# Tuning a minibinder against an archaeal MoaD/ThiS family protein

The target is a MoaD/ThiS family protein from a Theionarchaea archaeon, or possibly one domain of it: MSDTITLDFPFSVIGVNKSAKSQISLDGTISTVEDLFRHLSTIHEKMVRYFFDEKGEWNSIFNIFINKKSILDLNGEKTVLHPGDVVTVLFPYSGG

The starting binder has 84 residues: MSLPPDQEPPSPEFRRFFIEQYKRLLKEIENMPAEEQYLYVAMGASAADNLDIPLPKGVEEYVEAKLRELERKVEEERRREEQQ

The predicted pose of the binder on its target:
């Protein structure tokens, strides 16, 4: 299982009995941030509304960091994931 | 076989911004459903840890208590829905 990332997401909020910090395998089909959340949304349908619009296209309401860097400073949802990455999901910022 | 993650800590400016945003969030969500509150409060606590942002003690204590309260509320709501 050396090809995993750590995802920090409160799965219990969406009714999933799963640890908040989870190891997710990168085997085969998950290469980018979008791939990760699309995979998870296929398994846990309640996640869809947080990361995708009604057309199924990427539209995250949350800020996403890989390690300590926002994906907006990288390649957005197309940012490639690597073994050992820590993916952090964060609430949207408020203007005032 | 290790990839070099970006391990630079966030700037002091970002740490202050994060804490101010989290405090504002904690007030703004009070009228949301418990499940949404739990999601946002849990995200903030976990992100602070993952981003190495120490929370002020008063905020940390408030968040810990709030998470316990919200966890109970969300579990109760789910049990009620499953029994319908």
């Amino acid at each position: 299982m050396s090809d995993t990332i750590t995802l920090d997401f409160p799965f219990s909020v969406i009714g999933v009995n799963k640890s908040a910090k989870s190891q997710i395998s990168l085997d085969g089909t998950i290469s980018t941030v979008e791939d990760l959340f699309r995979h998870l949304s296929t398994i846990h349908e309640k996640m869809v509304r947080y990361f995708f619009d009604e057309k199924g296209e990427w539209n995250s309401i949350f800020n996403i960091f890989i390690n300590k860097k926002s994906i907006l400073d990288l390649n957005g949802e197309k940012t490639v994931l690597h073994p050992g990455d820590v993916v952090t999901v964060l609430f949207p910022y408020s203007g005032g | 076989m290790s990839l070099p993650p970006d391990q630079e800590p966030p700037s002091p400016e970002f740490r202050r911004f994060f804490i101010e945003q989290y405090k504002r969030l904690l007030k703004e969500i009070e009228n949301m459903p418990a499940e949404e509150q739990y999601l946002y409060v849990a995200m903030g606590a976990s992100a602070a840890d993952n981003l190495d942002i120490p929370l002020p003690k008063g905020v940390e204590e408030y968040v810990e208590a709030k998470l316990r309260e919200l966890e109970r509320k969300v579990e109760e709501e789910r049990r009620r829905e499953e029994q319908q």

The target site has a hydrophobic middle, including Phe9, Pro10, Val13, Phe62, Phe65, Val89, Leu90 and Phe91, bordered by charged residues such as Asp8, Lys21, Lys68 and Lys69. The binder's second helix covers much of this surface, while its first meets the target from Leu90 to Ser94.

However plausible they look, the structures and binding effects here are computed, not measured. Each round mutates the best design so far, called the parent.

## Round 1: D6N

Binder Asp6, in the N-terminal loop, forms a salt bridge with target Lys69. The D6N mutant should bind about as well as the parent. Neutral Asn6 only grazes that lysine, suggesting that the bridge is worth little, as is common for exposed ion pairs. The parent stays.

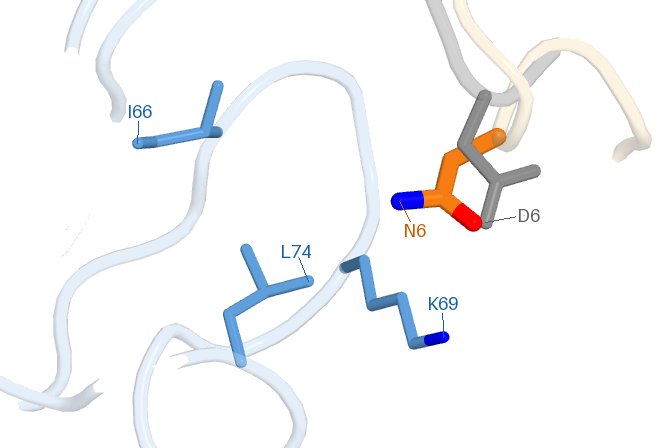
D6N, with the old side chain in gray, the new one in orange, and target Ile66, Lys69 and Leu74 in blue. These views use one predicted model apiece and draw its polar contacts as dashes; the text counts only contacts that most of the models share.

## Round 2: L3T, F14Y, Y22W, L51I

In the binder, loop residue Leu3 has no lasting contact. First-helix Phe14 brushes target Phe65 and Tyr93, and Tyr22 rests on target Phe91; second-helix Leu51 meets target Phe65 and Lys68. Carrying these four mutations, the binder is probably far weaker than the parent, and they are dropped.

No reliable pose emerges. A bulky tryptophan or a beta-branched isoleucine could upset the packing, but the blame can't be assigned.

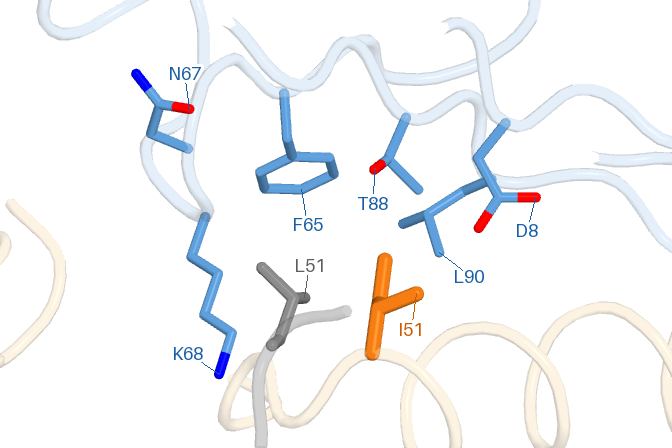
L51I, with target Phe65, Lys68, Thr88 and Leu90.

## Round 3: Q7F

Binder Gln7 sits in the loop without a regular target partner. Predicted binding for Q7F versus the parent: equivalent. The phenylalanine finds no partner either, so the extra hydrophobic surface apparently goes unused. It is not kept.

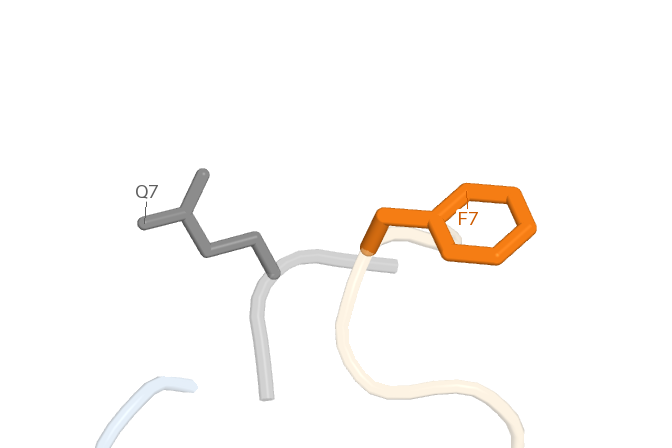
Q7F, with no target residue near enough to draw.

## Round 4: E8L

Binder Glu8, also in the loop, skims target Lys68. Computationally, the binder carrying E8L binds comparably to the parent, which stays.

Leu8 makes the same glancing contact. The salt bridges from binder Asp6 to target Lys69 and binder Glu36 to target Arg49 disappear, so neither seems essential.

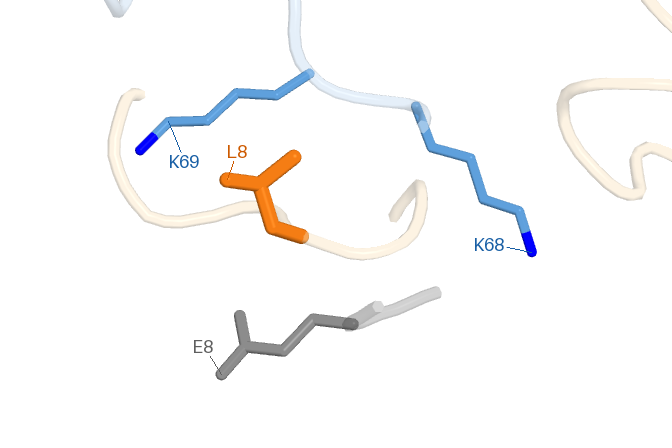
E8L beside target Lys68 and Lys69.

## Round 5: L3E

This mutation puts a charge at binder Leu3, which has no hold on the target. The complex bearing L3E is likely no different in strength from the parent's, and the mutation is set aside.

Glu3 also stays unengaged, probably explaining the tolerance. Binder Met43 picks up target Phe91, and the same salt bridges lapse again.

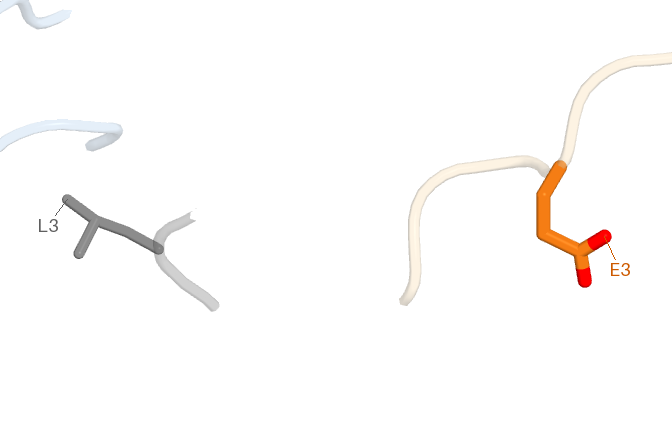
L3E, with the old binder overlaid on the new pose and no target residue within drawing range.

## Round 6: F17L, Q21Y, E36Y, M43W

Binder Phe17 and Gln21, in the first helix, lie against target Tyr93, and Gln21 hydrogen-bonds to the backbone of target Ser94. In the second helix, Glu36 pairs with target Arg49, while Met43 nestles among target Phe9, Phe62, Val89 and Leu90. This mutant should bind far less avidly than the parent and is discarded.

Its placement is uncertain. Replacing a flexible, well-surrounded methionine with a rigid indole is a plausible cause, though any of the four could contribute.

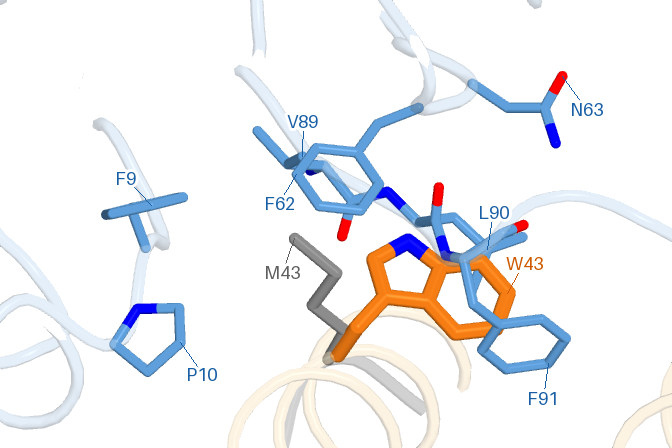
M43W, with the variant overlaid on the earlier pose, among target Phe9, Phe62, Val89 and Leu90.

## Round 7: F18I

Binder Phe18, in the first helix, leans on target Leu90. Carrying F18I, the binder is probably no stronger or weaker than the parent, which stays. Ile18 meets target Tyr93 instead, and binder Met43 gains target Phe91, so new packing may offset what is lost.

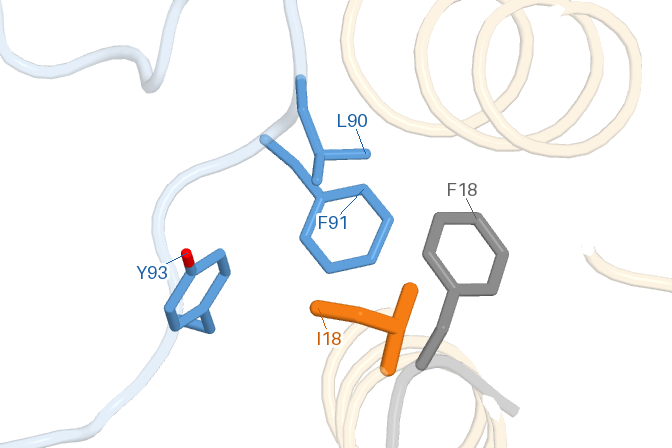
F18I near target Leu90, Phe91 and Tyr93.

## Round 8: D6N, Q7F, R24K, L25V

In the binder's loop, Asp6 pairs with target Lys69 and Gln7 is unengaged. In its first helix, Arg24 brushes target Ser94 through Gly96, and Leu25 sits on target Phe91. Predicted binding for this set versus the parent: stronger. All four carry forward.

Asn6 now makes a backbone-to-backbone hydrogen bond with target Lys68 and lies against Lys69, while Phe7 settles on target Asn67. Lys24 meets target Ser94, and Val25 keeps target Phe91. D6N and Q7F were each neutral alone, so the gain may come from their pairing, from the helix mutations, or from both.

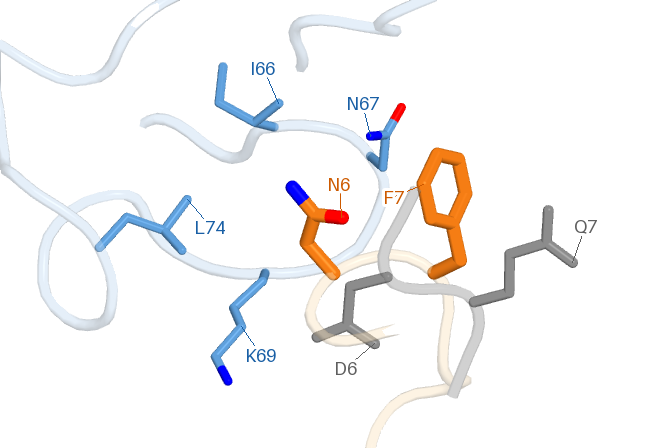
D6N and Q7F, with target Ile66, Asn67, Lys69 and Leu74.

## Round 9: N6D, F7Q, F14Y, V25L

Three reversions accompany F14Y. Binder Asn6 and Phe7 currently hold target Asn67 through Lys69, Phe14 rests on target Phe65, and Val25 on target Phe91. Computationally, this variant binds very unfavorably compared with the parent and is rejected.

Asp6 loses contact and Gln7 only grazes target Lys68. Tyr14 hydrogen-bonds to target Tyr93 in place of the ring packing, while Leu25 retains target Phe91. Releasing the loop and redirecting position 14 could both be costly.

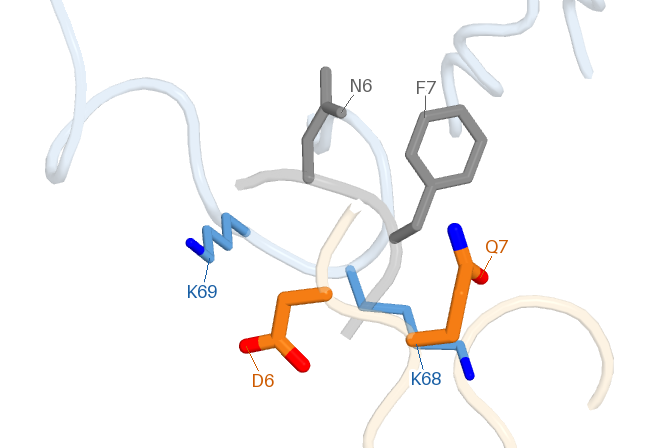
N6D and F7Q near target Lys68 and Lys69, with the old binder overlaid on the new pose.

## Round 10: N6D, Y40L, A42V, M43I

Binder Asn6 holds target Lys68 and Lys69. In the second helix, Tyr40 covers target Phe62, Phe91 and Pro92, Ala42 touches target Pro10, and Met43 fills the hydrophobic middle. The complex bearing these mutations is likely looser than the parent's, so none is kept.

Asp6 again disengages. Leu40 loses target Pro92, Val42 adds target Val13, and Ile43 trades target Phe9 and Phe91 for Pro10. Binder Lys24 and Glu28 also let go of target Ser94. Shape seems to matter beyond hydrophobicity, though the loop could account for the loss too.

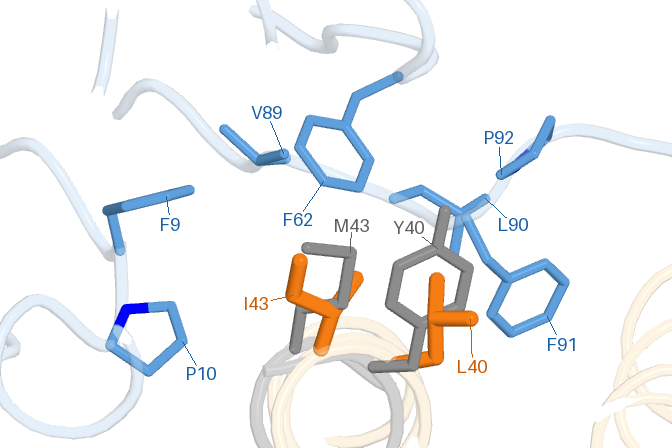
M43I and Y40L, with target Phe9, Pro10, Phe62, Phe91 and Pro92.

## Round 11: F14P

Binder Phe14, early in the first helix, packs against target Phe65. The F14P mutant should bind much less avidly than the parent and is dropped.

Pro14 makes no lasting contact, and binder Leu51 also loses target Phe65. Binder Glu28 and Tyr40 release target Ser94 and Pro92, respectively. Proline removes the aromatic ring and constrains the backbone, and either could explain the spreading disruption.

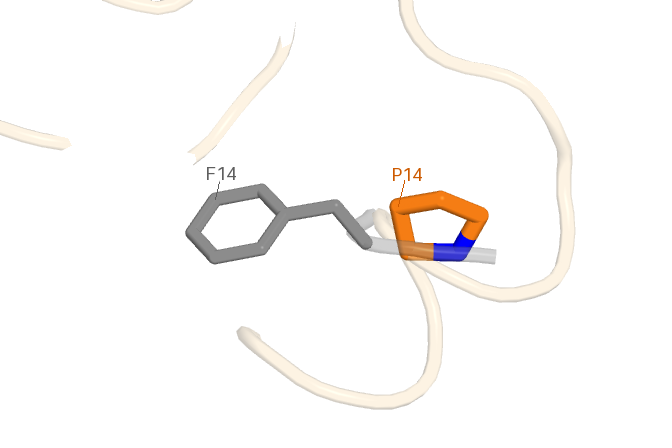
F14P, with the old binder overlaid on the new pose and no target residue close enough to show.

## Round 12: Y22L, E35M, A47H, N50W

Binder Tyr22 contacts target Phe91. Along the second helix, Glu35 skims target Val13, Ala47 sits against target Leu90, and Asn50 touches target Asp8 and hydrogen-bonds to target Thr88. Carrying these mutations, the binder is probably far weaker than the parent, which stays.

There is no dependable pose to inspect. Crowding is a reasonable guess, since positions 47 and 50 both grow considerably where they face a target strand.

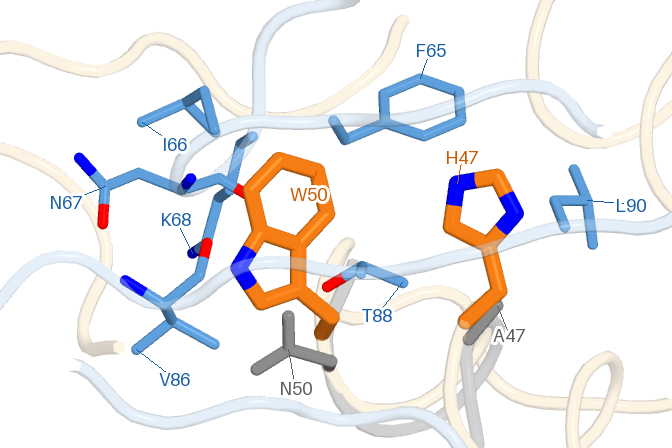
A47H and N50W, with the variant overlaid on the earlier pose, near target Phe65, Thr88 and Leu90.

## Round 13: E8Q, V25D, E35Y, S46V

Binder Val25 rests on target Phe91. The other three touch only lightly: Glu8 at target Lys68, Glu35 at target Val13, and second-helix Ser46 at target Asp8 and Ala20. Expected binding for this set versus the parent: much weaker. It is discarded.

The binder docks differently. Asp25 forms salt bridges with target Lys46 and Arg49, Tyr35 meets target Val16, Val46 takes over target Phe91, and Gln8 is unengaged. A charge at a hydrophobic contact may drive the shift, and the new salt bridges apparently don't compensate.

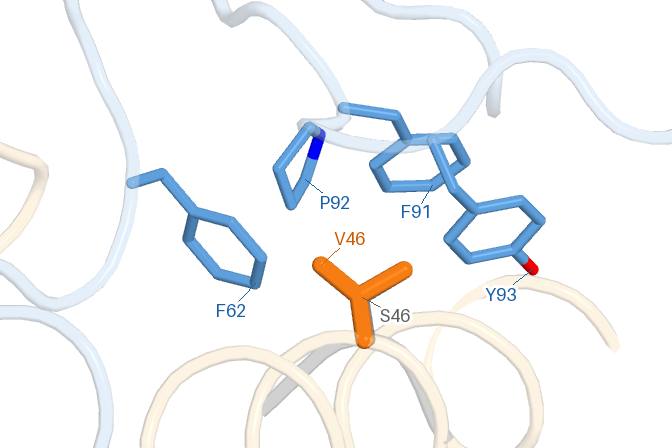
S46V with target Phe62, Phe91, Pro92 and Tyr93, with the old binder overlaid on the new pose.

## Round 14: E8N

Binder Glu8 still just brushes target Lys68. Computationally, the binder carrying E8N binds comparably to the parent, so the mutation isn't retained.

Asn8 lies against target Lys69 and hydrogen-bonds to target Asp73 and the Ser70 backbone. Binder Asn6 and Pro9 gain contacts too. These additions don't explain the flat result, though exposed hydrogen bonds often merely replace bonds to water.

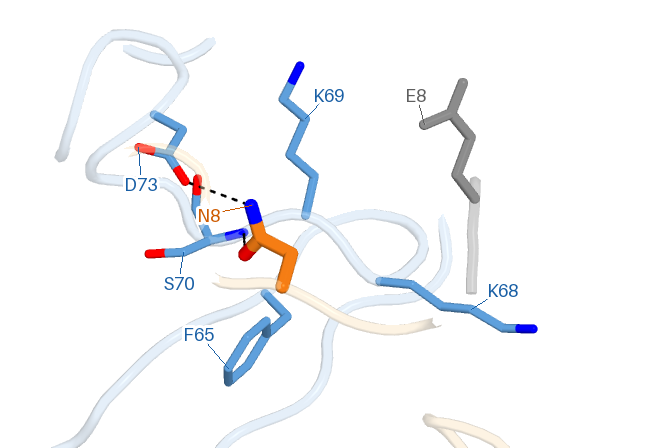
E8N near target Lys69, Ser70 and Asp73, with the old binder overlaid on the new pose.

## Round 15: A47V

Binder Ala47 points its methyl group at target Leu90. The complex bearing A47V is likely far looser than the parent's, and alanine stays.

The binder can no longer be placed with confidence. There is probably no room for more bulk, which also fits the histidine variant in round 12. Valine's lower helix propensity may add to the cost.

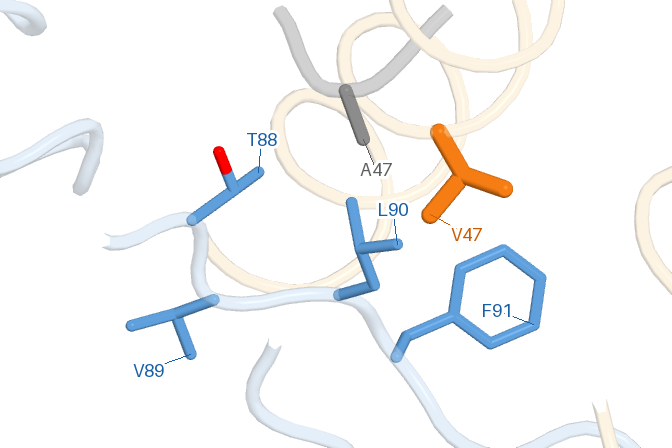
A47V facing target Thr88, Val89, Leu90 and Phe91.

## Round 16: Y22V

Binder Tyr22, in the first helix, lies against target Phe91. The Y22V mutant should bind more avidly than the parent and replaces it.

Val22 hardly reaches that ring, while binder Pro10 gains contact with target Lys68. A smaller side chain may let the binder settle better, though the contacts don't establish this. Tryptophan and leucine were tried here only alongside other mutations, so they can't confirm a size trend.

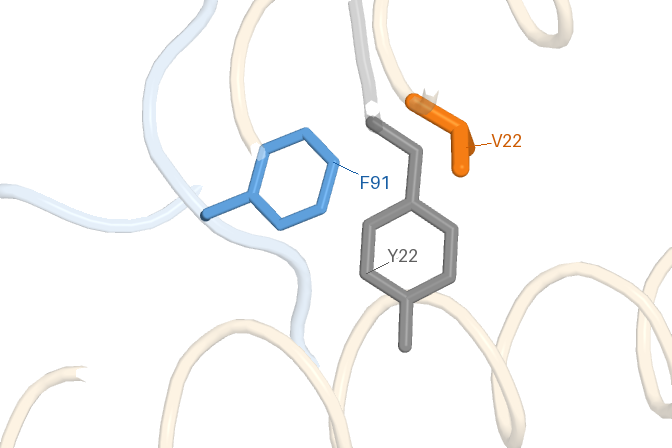
Y22V beside target Phe91.

## What this target wants

The best design carries D6N, Q7F, Y22V, R24K and L25V, has a confidently modelled interface, and is predicted to bind far better than the start: MSLPPNFEPPSPEFRRFFIEQVKKVLKEIENMPAEEQYLYVAMGASAADNLDIPLPKGVEEYVEAKLRELERKVEEERRREEQQ

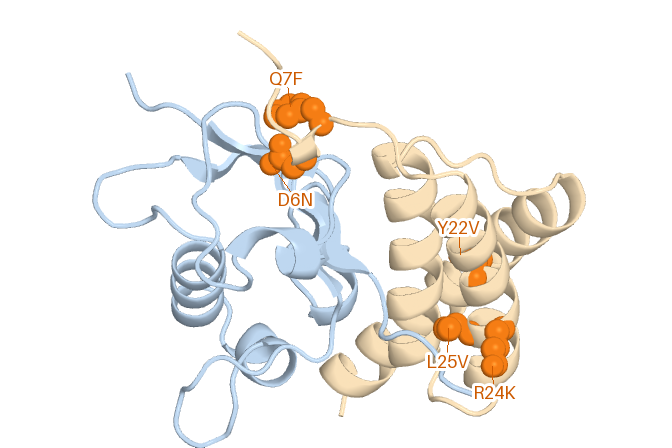
The final complex, with the target in pale blue, the binder in pale orange, and side chains that differ from the start as orange spheres.

The predictions favor a closely fitted hydrophobic face on the binder's second helix. Leu39, Tyr40 and flexible Met43 cover the patch around target Phe9, Phe62 and Phe91, with a small Ala47 against target Leu90. Beside them, binder Ser46, Asp49, Asn50 and Asp52 supply polar partners for target Asp8, Lys21, Thr88 and Lys68, although none was tested alone.

On the first helix, they favor Phe14 against target Phe65, Phe17 and Gln21 at target Tyr93, a nonpolar residue at 25 facing target Phe91, and valine over tyrosine at 22. Binder Asn6, Phe7, Lys24 and Val25 are favored as a set, with the loop lying along target Asn67 through Lys69.

The clearest things to avoid are extra bulk at binder position 47 and proline at 14. Tryptophan at 43 or 50, tyrosine at 14 and aspartate at 25 are suspect, but only from combined mutations. Single changes in the N-terminal loop leave predicted binding about the same, even when they add hydrogen bonds or remove a salt bridge.